Engineer: The target is a Streptomyces helix-turn-helix transcriptional regulator: MPRFRTLHPRSESDRLGTDTRSFWPLVCRVPTRRTPRPDWVLARRVALGHRLAQLRQAAELSQEELGNLAGLERRTIQRFEAGARDPRYSDLLLLAHALRVHVTDLLL

The starting binder is a nanobody: ELQLVESGGGLVQAGGSLTVSCAASGRIFPNSLMGWSRQAPGKERELVAGIRLLDRTNYADTVKGRFTISRDNAKNTLYLQMNSLKPEDTAMYYCAAETLKSPFDSEDYWGQGTQVTVSG

Computed backbone of the complex, before any changes:
């Protein structure tokens, strides 16, 4: 049987090299206040989260199911969708692969 | 285990139209890759049309503009509308799906096919 995938783009997942995902807490430092990210950047992060939720819902997947397919924990999906955490580029690749979209579909 | 069953094949005259359908025995998530392939006698199987999330579609050059893939997620059914049929479209038409299991694994499912015969 010919491989079905020749008409469909797909992404290749990288293997993660460590057990420690970067859950590095925000380091609490003696406050030297820095200018936060510009509002347009924060707005794009929120928009990315909303777009991720739209695509997940279009796929009829729960946050847990998407997490299982992407190799990410449900709470990580929840935080990405809320705009509470920046996805790494590798997270975007895993999410796009799981949803069978191009990574640019996540970026609007 | 997902099973795919094609139907709607038959004999049609050149220039005619036909719709083939593929019913799935279980739930198909909309993020599965689905599509149609065909195999004419003495030829290799070729991919004809595919559909994925957001109803994005792809077609083989030989069928563009004549064939339309679509799906009805509520009925777990995939369709191929074939218009302006030519004798060269005579083939066994197979439904296929690729479903992810993990970041590293997927499974392919194939139907048994439905015959489409186009007479001149």
């Amino acid at each position: 049987m010919p491989r079905f995938r020749t008409l469909h783009p797909r992404s290749e997942s990288d293997r993660l090299g460590t057990d420690t995902r970067s859950f590095w807490p925000l380091v609490c430092r003696v406050p030297t206040r820095r200018t936060p990210r510009p509002d347009w950047v924060l707005a794009r992060r929120v928009a990315l989260g909303h777009r991720l939720a739209q695509l997940r819902q279009a796929a009829e997947l729960s946050q847990e199911e998407l997490g299982n397919l992407a190799g990410l924990e449900r709470r990580t999906i929840q935080r990405f969708e809320a705009g509470a955490r920046d996805p790494r580029y590798s997270d975007l690749l895993l999410l796009a692969h799981a949803l069978r979209v191009h990574v640019t579909d996540l970026l609007l | 285990e997902l099973q795919l069953v094609e139907s709607g094949g038959g004999l049609v005259q050149a220039g005619g139209s036909l719709t083939v359908s593929c019913a799935a025995s279980g739930r198909i998530f909309p993020n599965s890759l689905m599509g149609w392939s065909r195999q004419a006698p003495g030829k290799e199987r070729e991919l004809v049309a595919g559909i994925r999330l957001l109803d994005r579609t792809n077609y083989a050059d030989t069928v563009k503009g004549r064939f339309t893939i679509s799906r009805d997620n509520a009925k777990n059914t995939l369709y191929l509308q074939m218009n302006s049929l030519k004798p060269e479209d005579t083939a066994m038409y197979y439904c296929a799906a690729e479903t992810l299991k993990s970041p590293f694994d997927s499974e392919d499912y194939w139907g048994q096919g439905t015959q489409v015969t186009v007479s001149g």

Where do they meet?

Analyst: All structures and binding effects here are predicted, not measured. Numbering is sequential along each chain, with no antibody scheme. The site is mostly helical. The binder's CDR1 and CDR2 cover a nonpolar patch around target A59 and L99, beside acidic E60, while CDR3 stretches from target L69 to R100.

Engineer: Which way does R52D/E98S move binding?

Analyst: Sharply downward, in the prediction. Binder E98 forms a salt bridge with target R100, which binder R52 only grazes, and the candidate has no reliable pose. Losing the bridge is a plausible cause, but the mutations aren't separated.

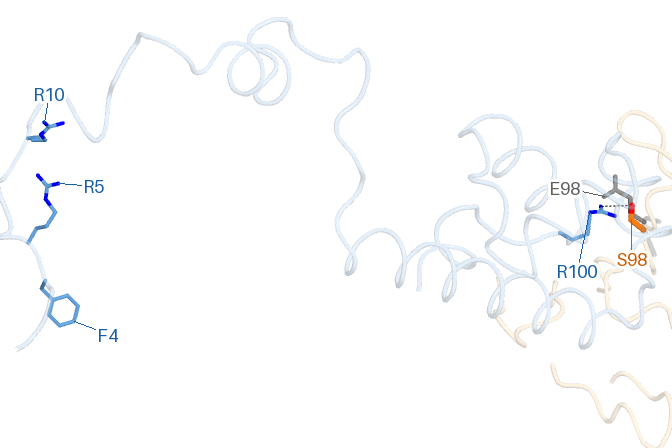
E98S near target F4, R5, R10 and R100, with the old side chain gray, the new one orange and target residues blue. Throughout, dashed lines are the polar contacts of just the one model drawn; the discussion ignores those that don't recur across predictions.

Engineer: Is E107Y neutral?

Analyst: No, it's predicted to be very detrimental. Binder E107 has no lasting target contact, yet the tyrosine variant cannot be placed with confidence. The contacts don't explain this.

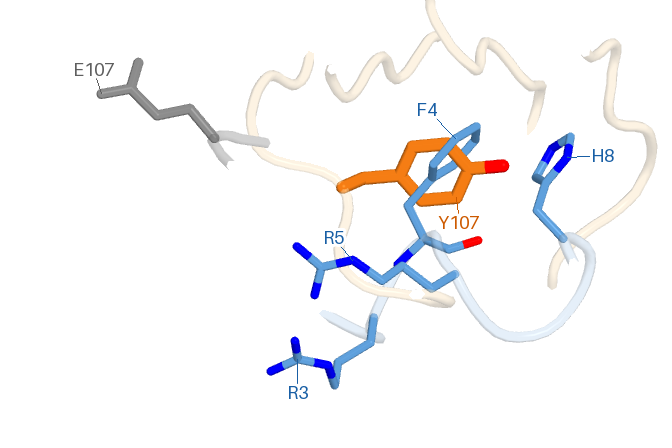
E107Y laid onto the earlier pose, near target R3, F4, R5 and H8.

Engineer: Should T99I bind worse than the parent sequence?

Analyst: No, it's expected to bind better, and becomes the parent sequence. Either side chain at this CDR3 position only brushes target R100. Binder F29 gains packing against target E60, so the benefit may be indirect.

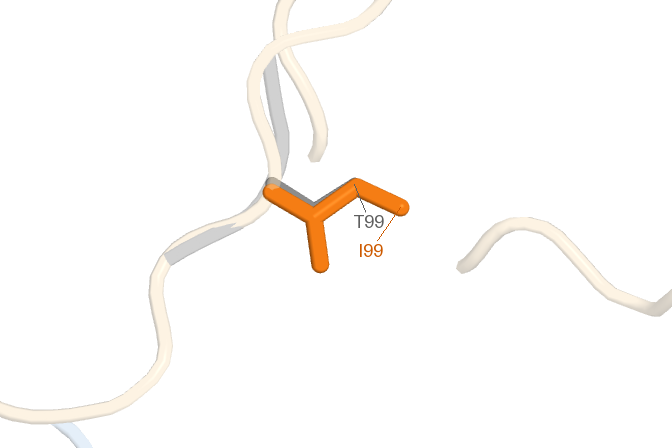
T99I, with no target residue close enough to draw.

Engineer: Would N31I be preferred over the parent sequence?

Analyst: No, the parent's predicted binding is far better. In CDR1, N31 rests against target A59 and L99 and hydrogen-bonds to the backbone of A98. Isoleucine's side chain cannot make that bond, which may be why no dependable pose emerges.

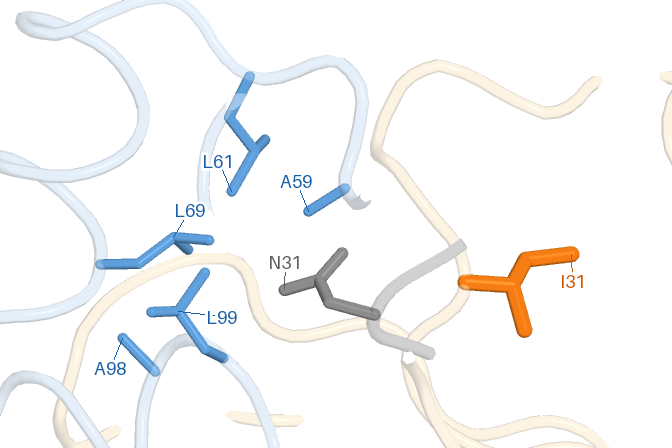
N31I laid onto the earlier pose, near target A59, A98 and L99.

Engineer: In which direction does P30L/P103I take binding?

Analyst: Downward, as modelled. Binder L30 still meets target A59 and E60. In CDR3, I103 keeps target A70, loses G71 and trades packing on L69 for a backbone-to-backbone hydrogen bond. Binder R27 moves its salt bridge from target E60 to E65, and binder F29 leaves E60, suggesting a disturbed CDR1.

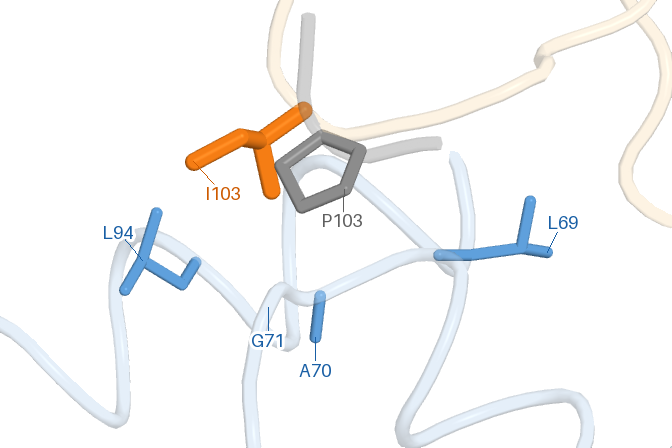
P103I near target L69, A70 and G71, with the old binder laid onto the new pose.

Engineer: Is P30A a neutral change?

Analyst: No, it's computed to be detrimental. Alanine keeps target A59 but loses E60, and binder R27 and F29 shift as they do with P30L/P103I. A new backbone hydrogen bond between binder E98 and target R100 doesn't compensate. Proline's rigidity may hold CDR1 in place.

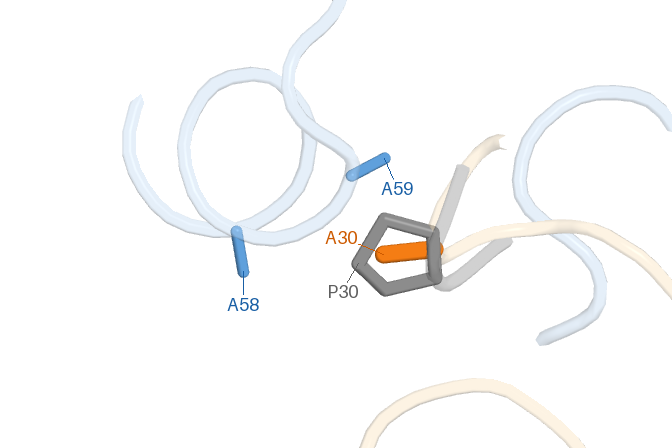
P30A near target A58 and A59, with the old binder laid onto the new pose.

Engineer: Should R27K/L100F bind worse than the parent sequence?

Analyst: Yes, worse, by prediction. Binder K27 retains the bridge to target E60, binder F100 still lies against target H97, A98 and R100, and binder F29 adds target E65. These contacts don't reveal which mutation costs binding.

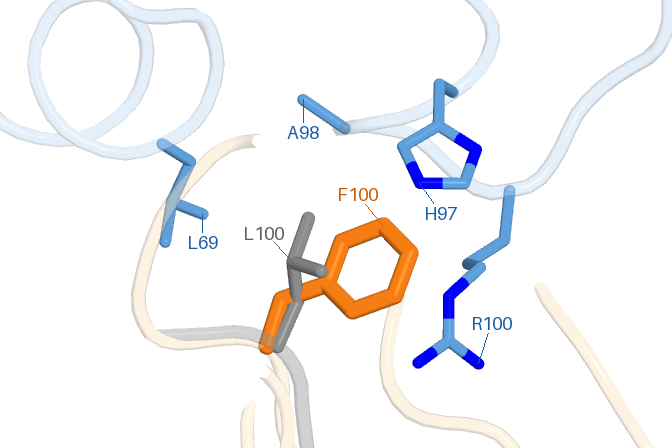
L100F near target L69, H97, A98 and R100.

Engineer: Would L33I/E98D be preferred?

Analyst: Yes, its modelled binding is better, and both mutations carry forward. In CDR1, I33 still leans on target R100. Binder D98 keeps the salt bridge to that arginine and adds a backbone hydrogen bond. Binder P103 leaves target G71 and gains a backbone hydrogen bond to H97. The shorter acid may draw CDR3 closer, though neither mutation is isolated.

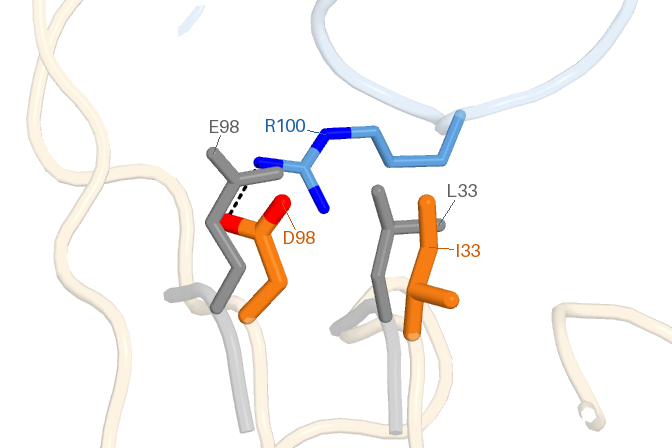
L33I and E98D beside target R100.

Engineer: Which way does P103I alone move binding?

Analyst: Neither way appreciably, in the prediction, so proline stays. Isoleucine loses target L69 but keeps A70 and the backbone bond to H97. That tolerance points toward P30L as the problem in the earlier pair, although the parent differs.

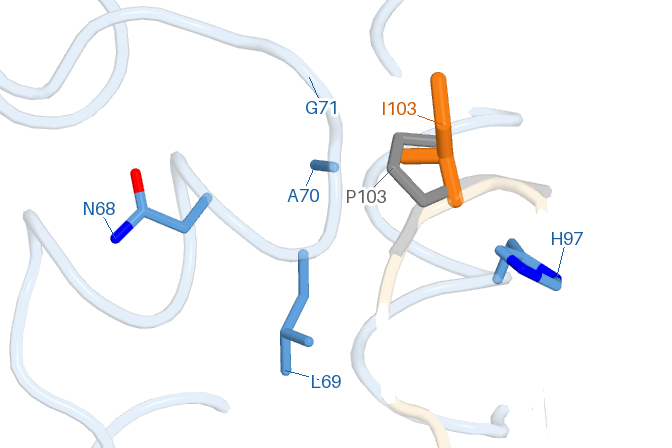
P103I near target L69, A70 and H97.

Engineer: Is the binder mutation D105E neutral?

Analyst: No, it's predicted to be beneficial, and is kept. Neither acid at this CDR3 position holds a target contact, and binder L53 loses its packing with target L99, leaving the gain unexplained.

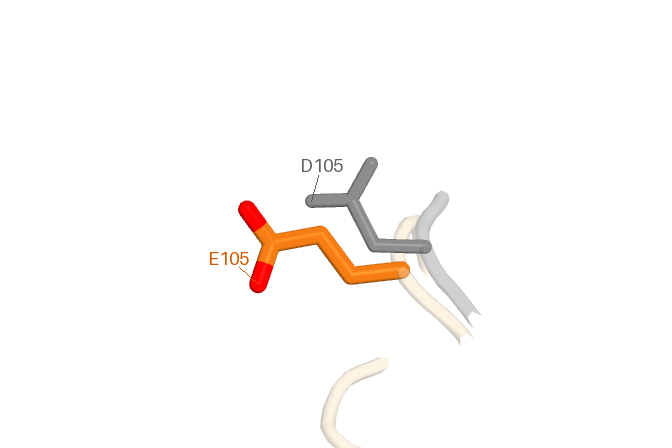
D105E, with the old binder laid onto the new pose and no target residue close enough to draw.

Engineer: Should F29P/G50D bind worse than the parent sequence?

Analyst: No, it's expected to bind better, and both mutations are retained. Binder position 29 gives up packing on target E60 and L61, position 50 in CDR2 loses a glancing touch with target H8, and the pose shifts. Neither new residue engages the target steadily, so the cause is unclear.

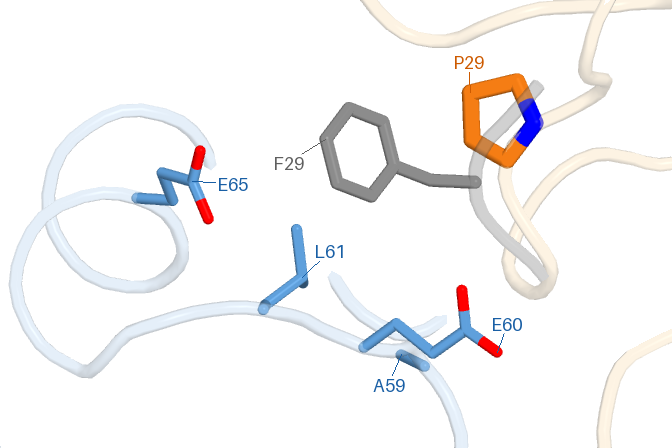
F29P near target A59, E60, L61 and E65.

Engineer: Would D98W be preferred for engaging the target?

Analyst: No, the parent is modelled to bind better. Tryptophan only skims target R100, giving up aspartate's salt bridge and backbone hydrogen bond. This suggests the arginine wants a negative partner.

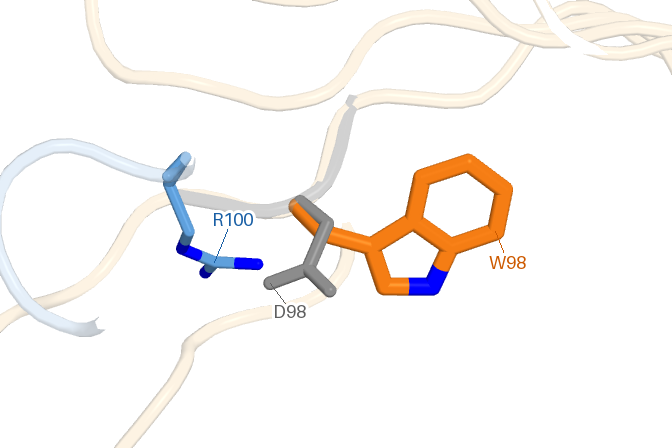
D98W beside target R100.

Engineer: Does I99V move binding up or down?

Analyst: Predicted binding is about the same, so isoleucine stays. Both make only marginal contact with target R100. Since valine matches isoleucine, which beats threonine, nonpolar character may matter more than size here.

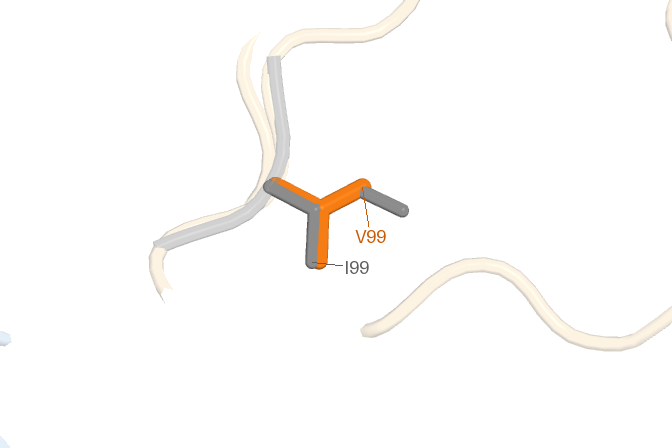
I99V, with no target residue close enough to draw.

Engineer: Is D98R/L100F neutral for binding?

Analyst: No, it's computed to be severely detrimental, with no trustworthy pose. In the parent, D98 pairs with target R100, and binder L100 lies against target L69, H97, A98 and R100. Repulsion between arginines is plausible, though phenylalanine's bulk may contribute.

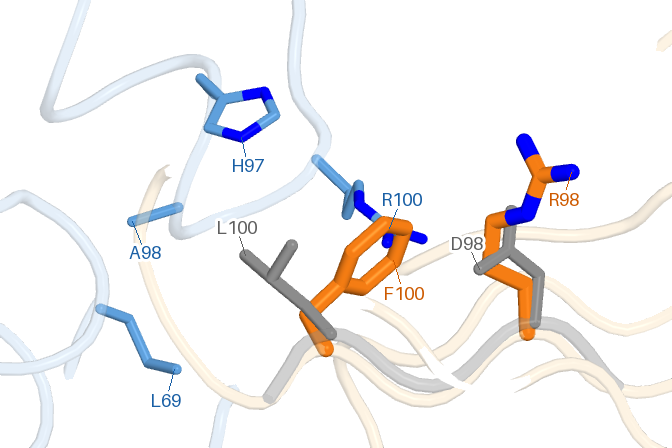
D98R and L100F laid onto the earlier pose, near target L69, H97, A98 and R100.

Engineer: Should L100V bind worse than the parent sequence?

Analyst: No, about the same, by prediction, and leucine stays. Valine keeps target A98 and R100 but loses L69 and H97. Binder D98 and P103 lose their backbone hydrogen bonds, while P103 slides from target L69 to G71. A new backbone bond between binder S102 and target H97 may compensate.

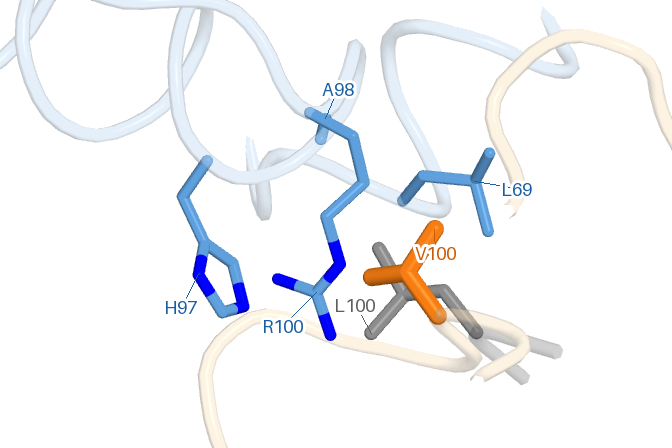
L100V near target L69, H97, A98 and R100.

Engineer: Would N31V/L53Y be preferred?

Analyst: No, the parent is expected to bind far better. Binder V31 keeps target L99 but loses A59 and the bond to A98, and binder L100 leaves target R100. In CDR2, Y53 retains leucine's packing and adds hydrogen bonds to the backbone of target L55 and A59. Given N31I, losing asparagine is the likelier cause.

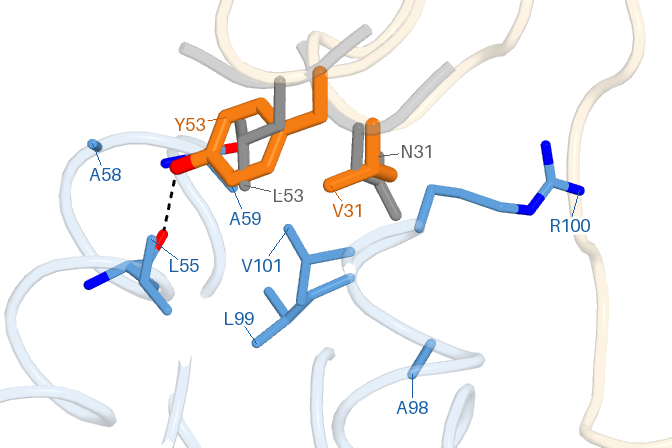
N31V and L53Y near target L55, A59, A98 and L99.

Engineer: Which way does L53F/I99T move binding?

Analyst: Downward, as modelled. Binder F53 keeps target A58, A59 and V101 and adds L55, but binder N31 loses target A59. Binder T99 still only grazes target R100. Undoing the helpful T99I could explain the decline, so phenylalanine's own effect is uncertain.

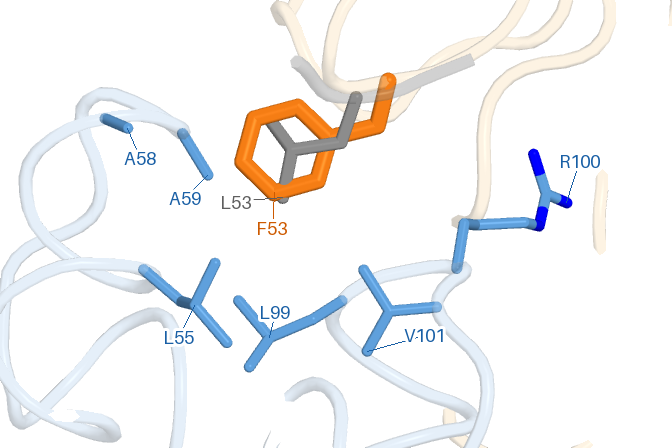
L53F near target L55, A58, A59 and V101.

Engineer: Which candidate is best overall?

Analyst: The one carrying F29P/L33I/G50D/E98D/T99I/D105E: ELQLVESGGGLVQAGGSLTVSCAASGRIPPNSIMGWSRQAPGKERELVADIRLLDRTNYADTVKGRFTISRDNAKNTLYLQMNSLKPEDTAMYYCAADILKSPFESEDYWGQGTQVTVSG

It is predicted to bind far better than the start, with a confidently modelled interface.

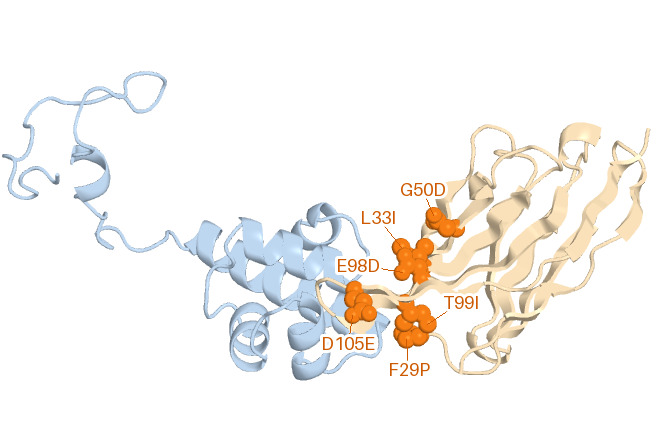
The final complex, with the target pale blue, the binder pale orange and side chains that differ from the start as orange spheres.

Engineer: What does this target want from a binder?

Analyst: The predictions favor two polar anchors on the binder: asparagine at 31, bonding to the backbone of target A98, and an acid at 98, pairing with target R100. Around them, they favor aliphatic side chains at binder 33, 53 and 100, with leucine or valine serving at 100. Binder P30 suits target A59 and E60, with R27 bridging to that glutamate. Binder 99 does well with isoleucine or valine, and 103 with proline or isoleucine.

They disfavor nonpolar replacements for binder N31, removing the acid at 98 and replacing P30. Aromatics at 53 and 100 appear only in losing pairs, so the evidence against them is weaker. Positions without steady contacts also deserve care, since binder D105E improves predicted binding and E107Y greatly weakens it.